# Fitting a minibinder to an Actinomadura peptidase inhibitor

The surface our binder covered was mostly loops, with a few strands along one side. It offered an exposed aromatic ring, small hydrophobic side chains, backbone groups available for hydrogen bonding and some positive charge. It belonged to our target, a peptidase inhibitor family I36 protein from Actinomadura.

The target's sequence: MPGEAATAPAQPVQTVQASSCGGNIVTTPAQWSPGVGSCSIFGSKGRKVTFHWNVYGNQNTAFNVRGFDSKGKAYWHKCGTGGGTCVVPWGNVAAGVKVRGWTPGGAATIRFTY

The starting minibinder, 91 residues long: MKYSVFLEVYYLGEISKLVRYANTKKEAFKIAKQLNKDVQKELKKVSKEERKKYAFIVIVENEKDEVIASIQARINKKGKFVISIWRRKND

The two are predicted to dock like this:
């Protein structure tokens, strides 16, 4: 049974099936292409979140994840280019996952999990 | 609308989502507190065994998509709520 417990009157409840946490971005050279993850992340003291990401296409494609510093302030954590593993500070903040990708030429797809 | 208040309830890999909007930070925090109370009330109606399969969060964002507060709730092995509240400093 979906866990609808709130009785807020303004919006219908949406149910999302989350078999694994992740997402993808199709990138372009014009500007940062935004993306979101399928799951929010619960916070805890000193928490860091590990992202695994792969690039299909131009391997100079960059991936950033919104992380949170020691004061809980959001920033774009730079994960580098070409895929890999990225450990992102999170801390006590419970928040959705926001990401962005950029490629210097052509197009690419970033597929990420966490 | 200047503030968004997101409720997400997790049950065995399924996520139920709801959003409410507010014009002021005070109103947004009031909505977040009420959502927390409402979900706890509803989850107390199910058995402790079923309750333990749930978790939920309430996230408050401003119009810049910055998280300014969150409430997270888990249920321990005894079926009791473990609530953690975070609020961004100097907000």
């Amino acid at each position: 049974m979906p866990g609808e417990a709130a009785t807020a009157p303004a919006q219908p409840v949406q149910t999302v099936q989350a078999s694994s946490c992740g997402g993808n971005i199709v990138t372009t050279p014009a500007q940062w292409s935004p993306g979101v993850g399928s799951c929010s992340i619960f916070g805890s003291k000193g928490r860091k979140v590990t992202f695994h990401w792969n690039v299909y296409g131009n391997q100079n494609t960059a991936f950033n994840v919104r992380g949170f510093d020691s004061k809980g302030k959001a920033y774009w954590h730079k994960c580098g280019t070409g895929g890999g593993t990225c450990v992102v500070p999170w801390g006590n903040v419970a928040a959705g996952v926001k990401v962005r990708g950029w490629t210097p030429g052509g197009a690419a797809t970033i597929r990420f999990t966490y | 609308m200047k503030y968004s208040v997101f409720l997400e309830v997790y049950y065995l890999g399924e996520i139920s989502k709801l959003v409410r909007y507010a014009n002021t930070k005070k109103e947004a925090f009031k909505i977040a507190k009420q959502l927390n109370k409402d979900v706890q009330k509803e989850l107390k109606k199910v058995s402790k065994e079923e309750r333990k399969k749930y978790a939920f969060i309430v996230i408050v964002e401003n119009e810049k998509d910055e998280v300014i507060a969150s409430i997270q709730a888990r249920i321990n092995k005894k079926g009791k709520f473990v609530i953690s509240i975070w609020r961004r400093k100097n907000d």

Nothing was measured in a lab: every structure and outcome here was computed.

At the start, the binder's Tyr10, Ala55, Ile57, Gln72 and Arg74 gathered around target Phe42. Its Glu8 and Ser70 made hydrogen bonds nearby, Glu61 and Asp65 paired with target Lys98, and its second strand ran beside the target's N-terminal stretch. Every mutation was in the binder, and each mutant was compared with its parent, the best design up to that point.

## Asp65Asn and Ala73Glu

One would expect the mutant with asparagine in place of Asp65 and glutamate in place of Ala73 to bind far more weakly than its parent. It could not be placed reliably on the target. Asp65, in a loop, had formed a salt bridge with target Lys98, while Ala73, on strand four, had only grazed target Phe42. Either the lost charge pair or a disturbed strand could have been responsible.

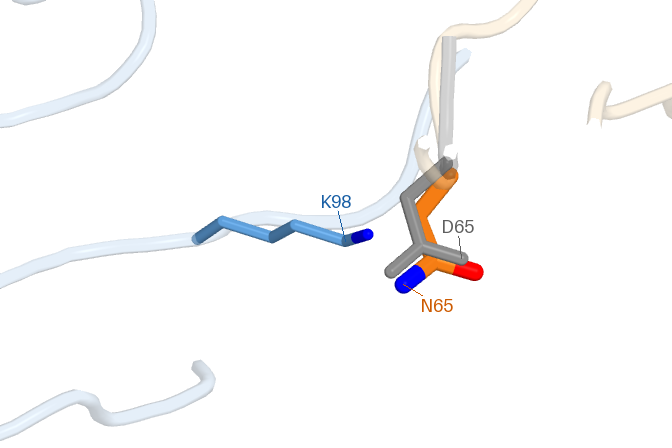
Asparagine (orange) in place of Asp65 (gray) near target Lys98 (blue), with the mutant laid onto the parent's pose. Each close-up shows one of several predicted models, with close polar atoms joined by dashes; only those that persist from model to model count as bonds in the text.

## Glu14Lys and Ser16Thr

Once lysine stood in place of Glu14 and threonine in place of Ser16, predicted affinity was higher, and this became the parent. On strand two, Glu14 had rested against target Gln17, and Ser16 had brushed target residues 13 to 15. Neither replacement held a lasting contact, and the binder shifted, so the cause remained unclear.

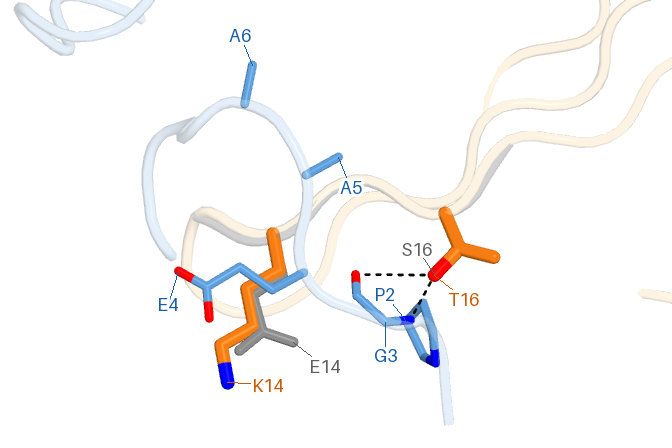
Lys14 and Thr16 with target Pro2 through Ala6, the old binder laid onto the new pose.

## Glu8Ile and Tyr54Gln

The predicted effect of isoleucine in place of Glu8 and glutamine in place of Tyr54 was far weaker binding, and no trustworthy arrangement of the complex emerged. Glu8, on strand one, had hydrogen-bonded to target Ser40, which isoleucine's side chain cannot do. Loop residue Tyr54 had made no regular contact, so suspicion fell mainly on position 8.

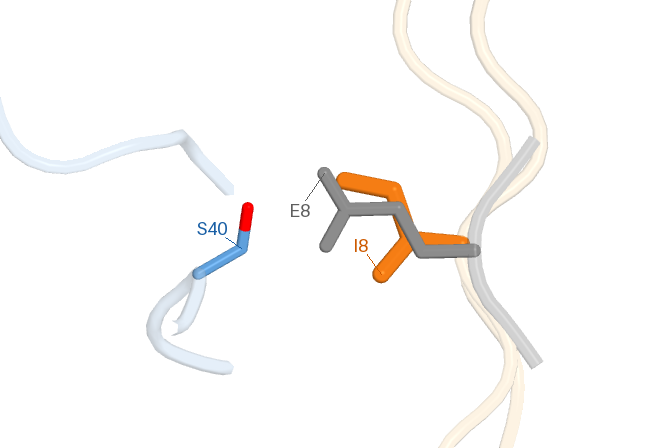
Isoleucine in place of Glu8 near target Ser40, laid onto the parent's pose.

## Leu12Lys and Phe29Arg

Next came lysine in place of Leu12 and arginine in place of Phe29, and the result was a tighter predicted binder. Both were kept. Neither position, one in a loop and one in the first helix, engaged the target steadily before or after, and binder Lys17 lost a hydrogen bond to target Ser38's backbone. The contacts did not explain the gain.

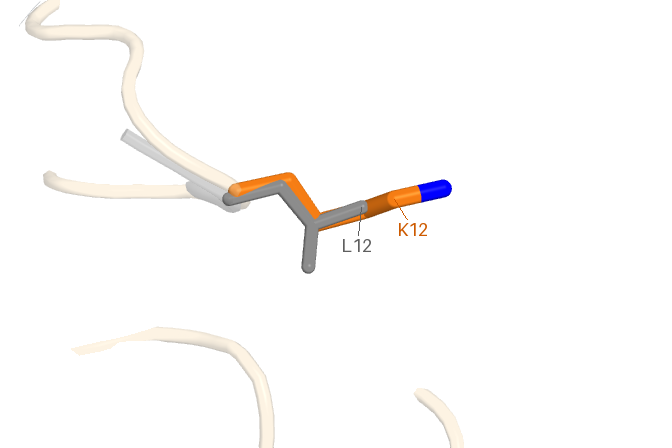
Lysine in place of Leu12, the old binder laid onto the new pose, with no target residue near enough to draw.

## Ser84Lys

With lysine in place of Ser84, one would expect tighter binding than the parent's. The serine, on strand five, had no settled contact, whereas lysine hydrogen-bonded to the backbone of target Gly43. Its length probably let it bridge a gap that serine could not. Lys84 was carried forward.

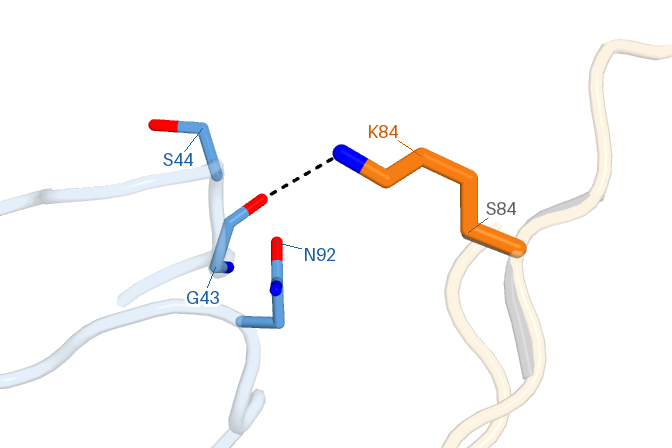
Lysine in place of Ser84, with target Gly43, Ser44 and Asn92.

## Tyr10His and Ala55Glu

Once histidine was in place of Tyr10 and glutamate in place of Ala55, computed affinity was far lower. Both strand positions still touched target Phe42, but histidine lacked tyrosine's hydrogen bond to target Ser40's backbone. Binder Glu8 picked up such a bond, yet the binder moved and lost contacts with target Gln11, Thr15 and Gln17. The shorter ring, or a charge against phenylalanine, may have been to blame.

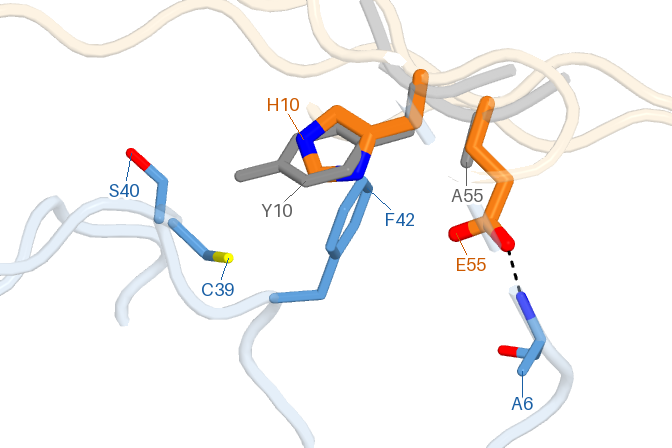
The His10 and Glu55 mutations, with target Ala6, Cys39, Ser40 and Phe42.

## Tyr10His, Leu18Arg and Ala55Glu

The expected effect of histidine in place of Tyr10, arginine in place of Leu18 and glutamate in place of Ala55 was much weaker binding. On strand two, Leu18 had only skimmed target Val13; arginine lay against it, formed a salt bridge with target Glu4 and hydrogen-bonded to target Thr7. But His10 again lacked the bond to target Ser40, and binder Arg74 left target Phe42. New peripheral contacts apparently could not offset changes at the centre.

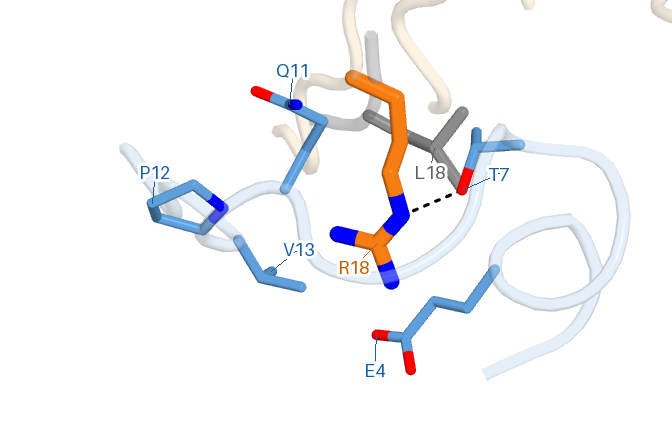
Arginine in place of Leu18, with target Glu4, Thr7, Gln11, Pro12 and Val13.

## Phe56Tyr, Ala69Ser and Lys77Ala

This mutant carried tyrosine in place of Phe56, serine in place of Ala69 and alanine in place of Lys77, and it was modelled as a tighter binder. Position 56, on strand three, only grazed target Phe42 with either ring, and the other sites, on strand four and in a loop, had no persistent contact. All three were retained, though the interface offered no explanation.

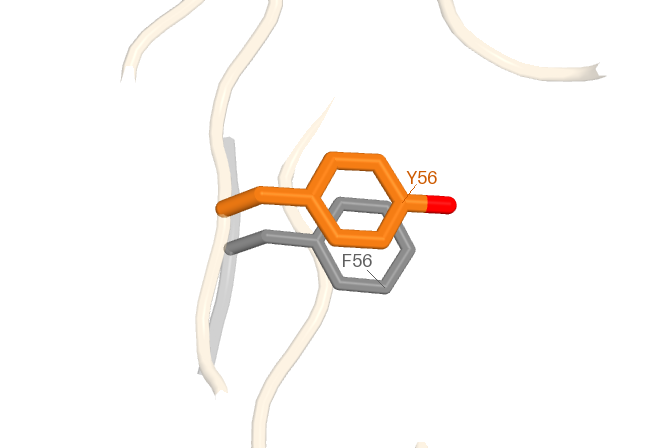
Tyrosine in place of Phe56, with no target residue close enough to show.

## Ile57Ala

One would expect alanine in place of Ile57 to loosen binding greatly. Both side chains reached from strand three to target Phe42, but a methyl group offers much less hydrophobic surface than isoleucine does. It probably left the space beside the ring underfilled.

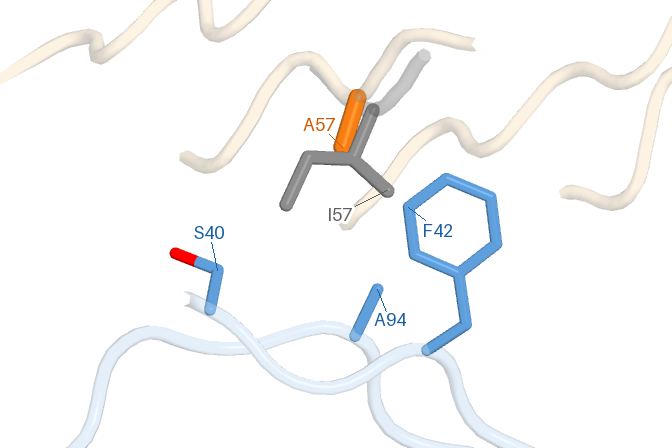
Alanine in place of Ile57, with target Ser40, Phe42 and Ala94.

## Lys17Tyr

With tyrosine in place of Lys17, predicted affinity fell. This strand-two position kept its backbone hydrogen bond with target Gln14, while the tyrosine added packing against target Gln14 and Val16 and a bond to target Ser38's backbone. These richer contacts did not account for the decline, and lysine stayed.

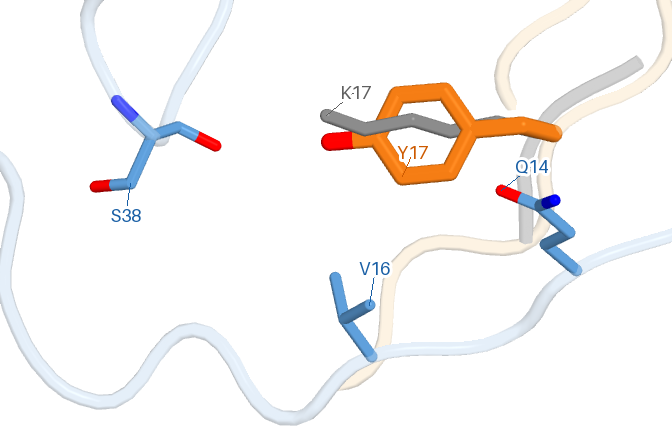
Tyrosine in place of Lys17, with target Gln14, Val16 and Ser38.

## Ala55Glu and Ile57Ala

The computed effect of glutamate in place of Ala55 and alanine in place of Ile57 was far weaker binding. Both still met target Phe42, but binder Arg74 no longer did, and binder Thr16 lost its hydrogen bond to target Thr15. Ala57 had been very costly alone, so glutamate's share could not be judged.

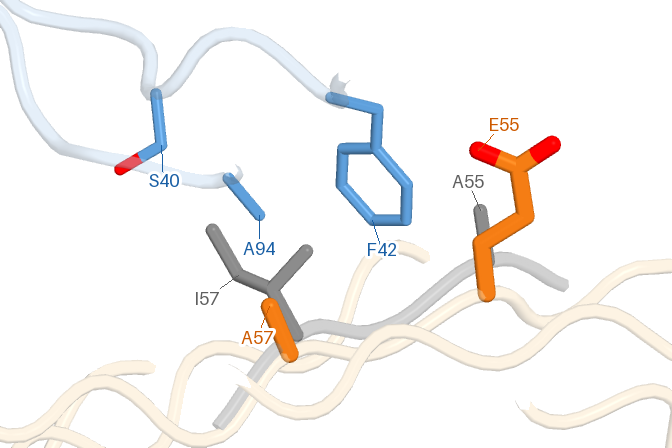
The Ala57 and Glu55 mutations, with target Ser40, Phe42 and Ala94.

## Glu42Val and Ile59Tyr

Then came valine in place of Glu42 and tyrosine in place of Ile59, giving a tighter predicted binder and a new parent. On strand three, Ile59 had lain against target Ala94 and Ala95. Tyrosine kept the Ala95 contact and hydrogen-bonded to target Gly96's backbone, while binder Ile57 gained contact with target Ser40, Ala94 and Ala95. Helix position 42 merely stopped brushing target Ala5, so tyrosine seemed the likelier contributor, although it was never tested alone.

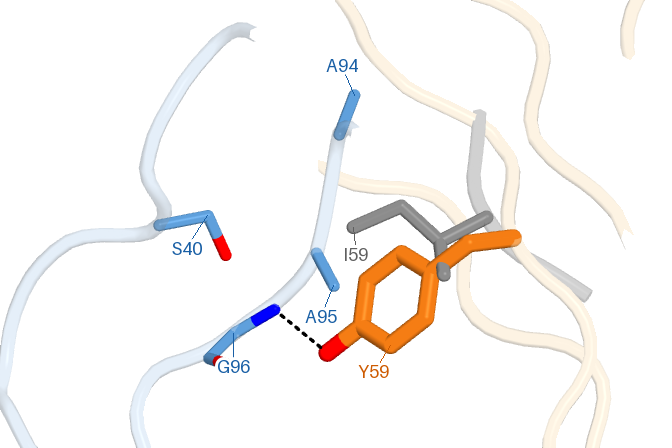
Tyrosine in place of Ile59, with target Ser40, Ala94, Ala95 and Gly96.

## Glu8Leu, Arg74Tyr and Lys89Gly

One would expect much weaker binding with leucine in place of Glu8, tyrosine in place of Arg74 and glycine in place of Lys89. Leucine gave up the hydrogen bond to target Ser40. On strand four, Tyr74 still met target Phe42 and removed a like charge near target Arg47, but lost arginine's bond to target Gly43's backbone. Loop position 89 had no stable contact either way. The binder shifted, plausibly because those hydrogen bonds had positioned it.

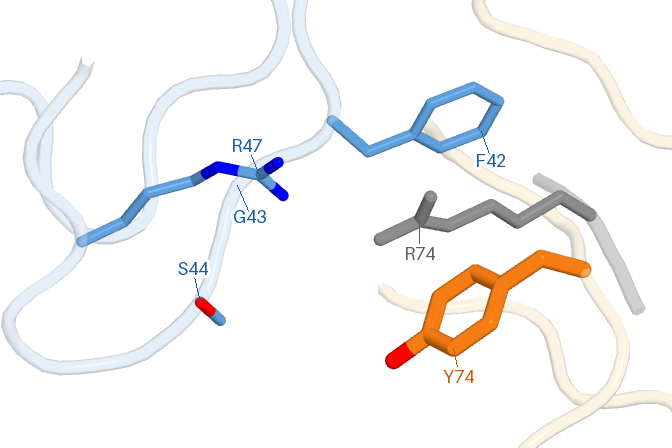
Tyrosine in place of Arg74, with target Phe42, Gly43, Ser44 and Arg47.

## Tyr56Thr and Tyr59Leu

Once threonine was in place of Tyr56 and leucine in place of Tyr59, modelled affinity dropped steeply. Leucine touched target Ala94 and Ala95 as isoleucine once had, without the bond to target Gly96, and binder Ile57 lost target Ser40 and Ala95. That fitted a preference for tyrosine at 59. Position 56 still hardly met the target, but losing its ring might have unsettled the binder's fold.

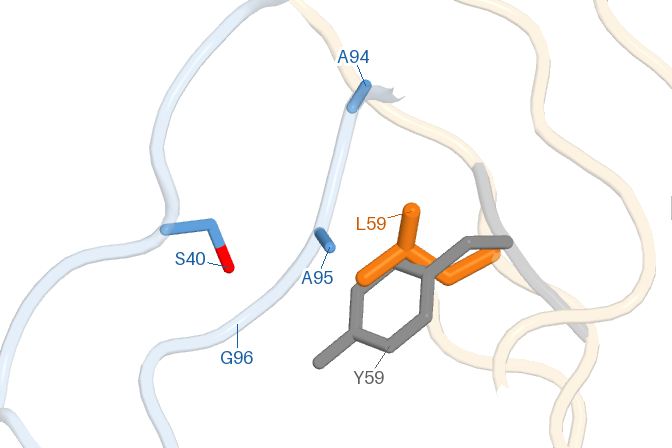
Leucine in place of Tyr59, with target Ser40 and Ala94 through Gly96, the old binder laid onto the new pose.

## Gln72Met

The predicted effect of methionine in place of Gln72 was weaker binding. From strand four, both side chains nestled against target Phe42, Gly43 and Ala94, but only glutamine hydrogen-bonded to Gly43's backbone. Contacts with target Ala74 and Ala95 also disappeared elsewhere. Similar bulk apparently could not substitute for the amide.

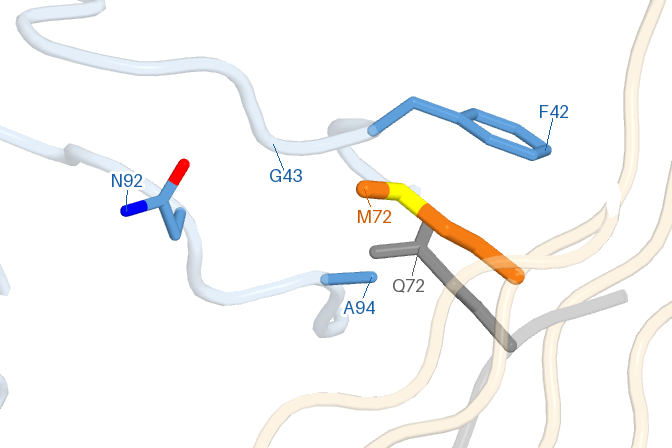
Methionine in place of Gln72, with target Phe42, Gly43, Asn92 and Ala94.

## Ser70Arg

Here the mutation was arginine in place of Ser70, and the result was a far looser predicted binder with no dependable placement. The serine, on strand four, had sat against target Ala94 and hydrogen-bonded to its backbone. So close an approach probably left no room for a long, charged side chain.

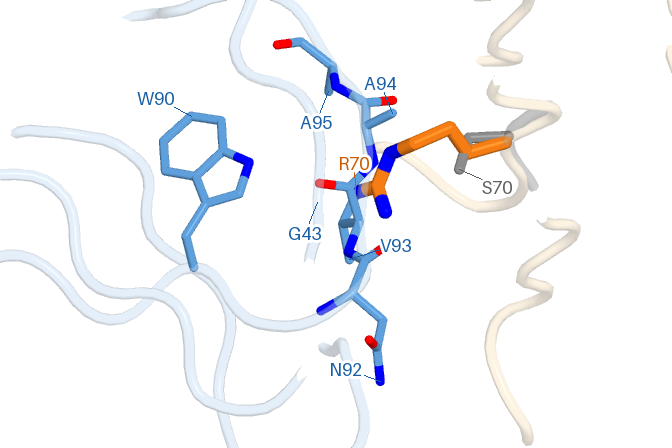
Arginine in place of Ser70, laid onto the parent's pose, with target Gly43, Trp90 and Asn92 through Ala95.

## Glu8Arg and Gln72Gly

One would expect the mutant with arginine in place of Glu8 and glycine in place of Gln72 to bind far more weakly. Its position on the target was uncertain. Arginine reversed the charge beside target Ser40, and glycine removed the side chain that had met target Phe42, Gly43 and Ala94. Either could have contributed.

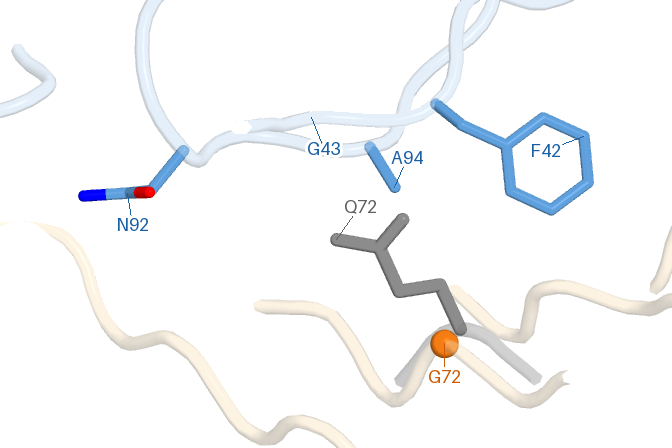
Glycine in place of Gln72, laid onto the parent's pose, with target Phe42, Gly43, Asn92 and Ala94.

## The best design and what the target wanted

The best design was the parent that gained Val42 and Tyr59, having inherited Lys12, Lys14, Thr16, Arg29, Tyr56, Ser69, Ala77 and Lys84. It was predicted to bind far more tightly than the start, with a confidently modelled interface.

Its sequence: MKYSVFLEVYYKGKITKLVRYANTKKEARKIAKQLNKDVQKVLKKVSKEERKKYAYIVYVENEKDEVISSIQARINAKGKFVIKIWRRKND

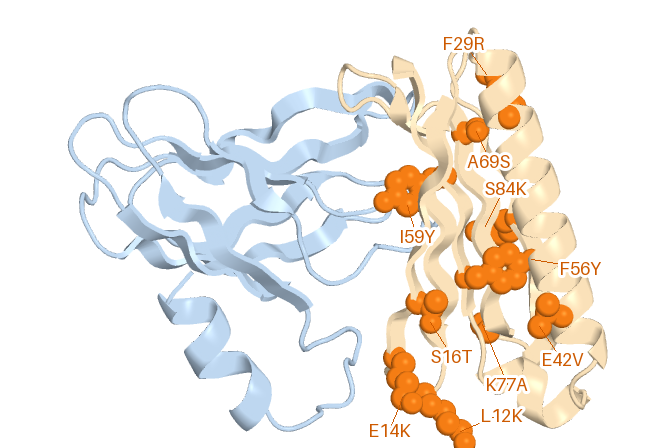
The whole final complex, target pale blue and binder pale orange, with side chains that differ from the start as orange spheres.

The predictions favored a snug, largely hydrophobic enclosure for target Phe42, built from binder Tyr10, a small Ala55, a bulky Ile57 and the side chains of Gln72 and Arg74. Around it, they favored side chains able to hydrogen-bond to the target's loop backbone: binder Tyr10 to Ser40, Tyr59 to Gly96, a compact Ser70 to Ala94, and Gln72, Arg74 and Lys84 to Gly43. Binder Glu8 also bonded to target Ser40, and every mutant replacing it fared far worse, though always alongside other mutations. At the edge, binder Glu61 and Asp65 met target Arg66 and Lys98, while binder Val67 and Trp86 covered target Val93, contacts that went largely untested.

Single mutations gave the firmest guidance: the predictions favored lysine at 84 and disfavored shrinking Ile57, crowding position 70, removing Gln72's amide or putting tyrosine at 17. Combined mutations suggested caution about placing an acid beside target Phe42, and about relying on new contacts with the target's N-terminal stretch to repay losses at the centre.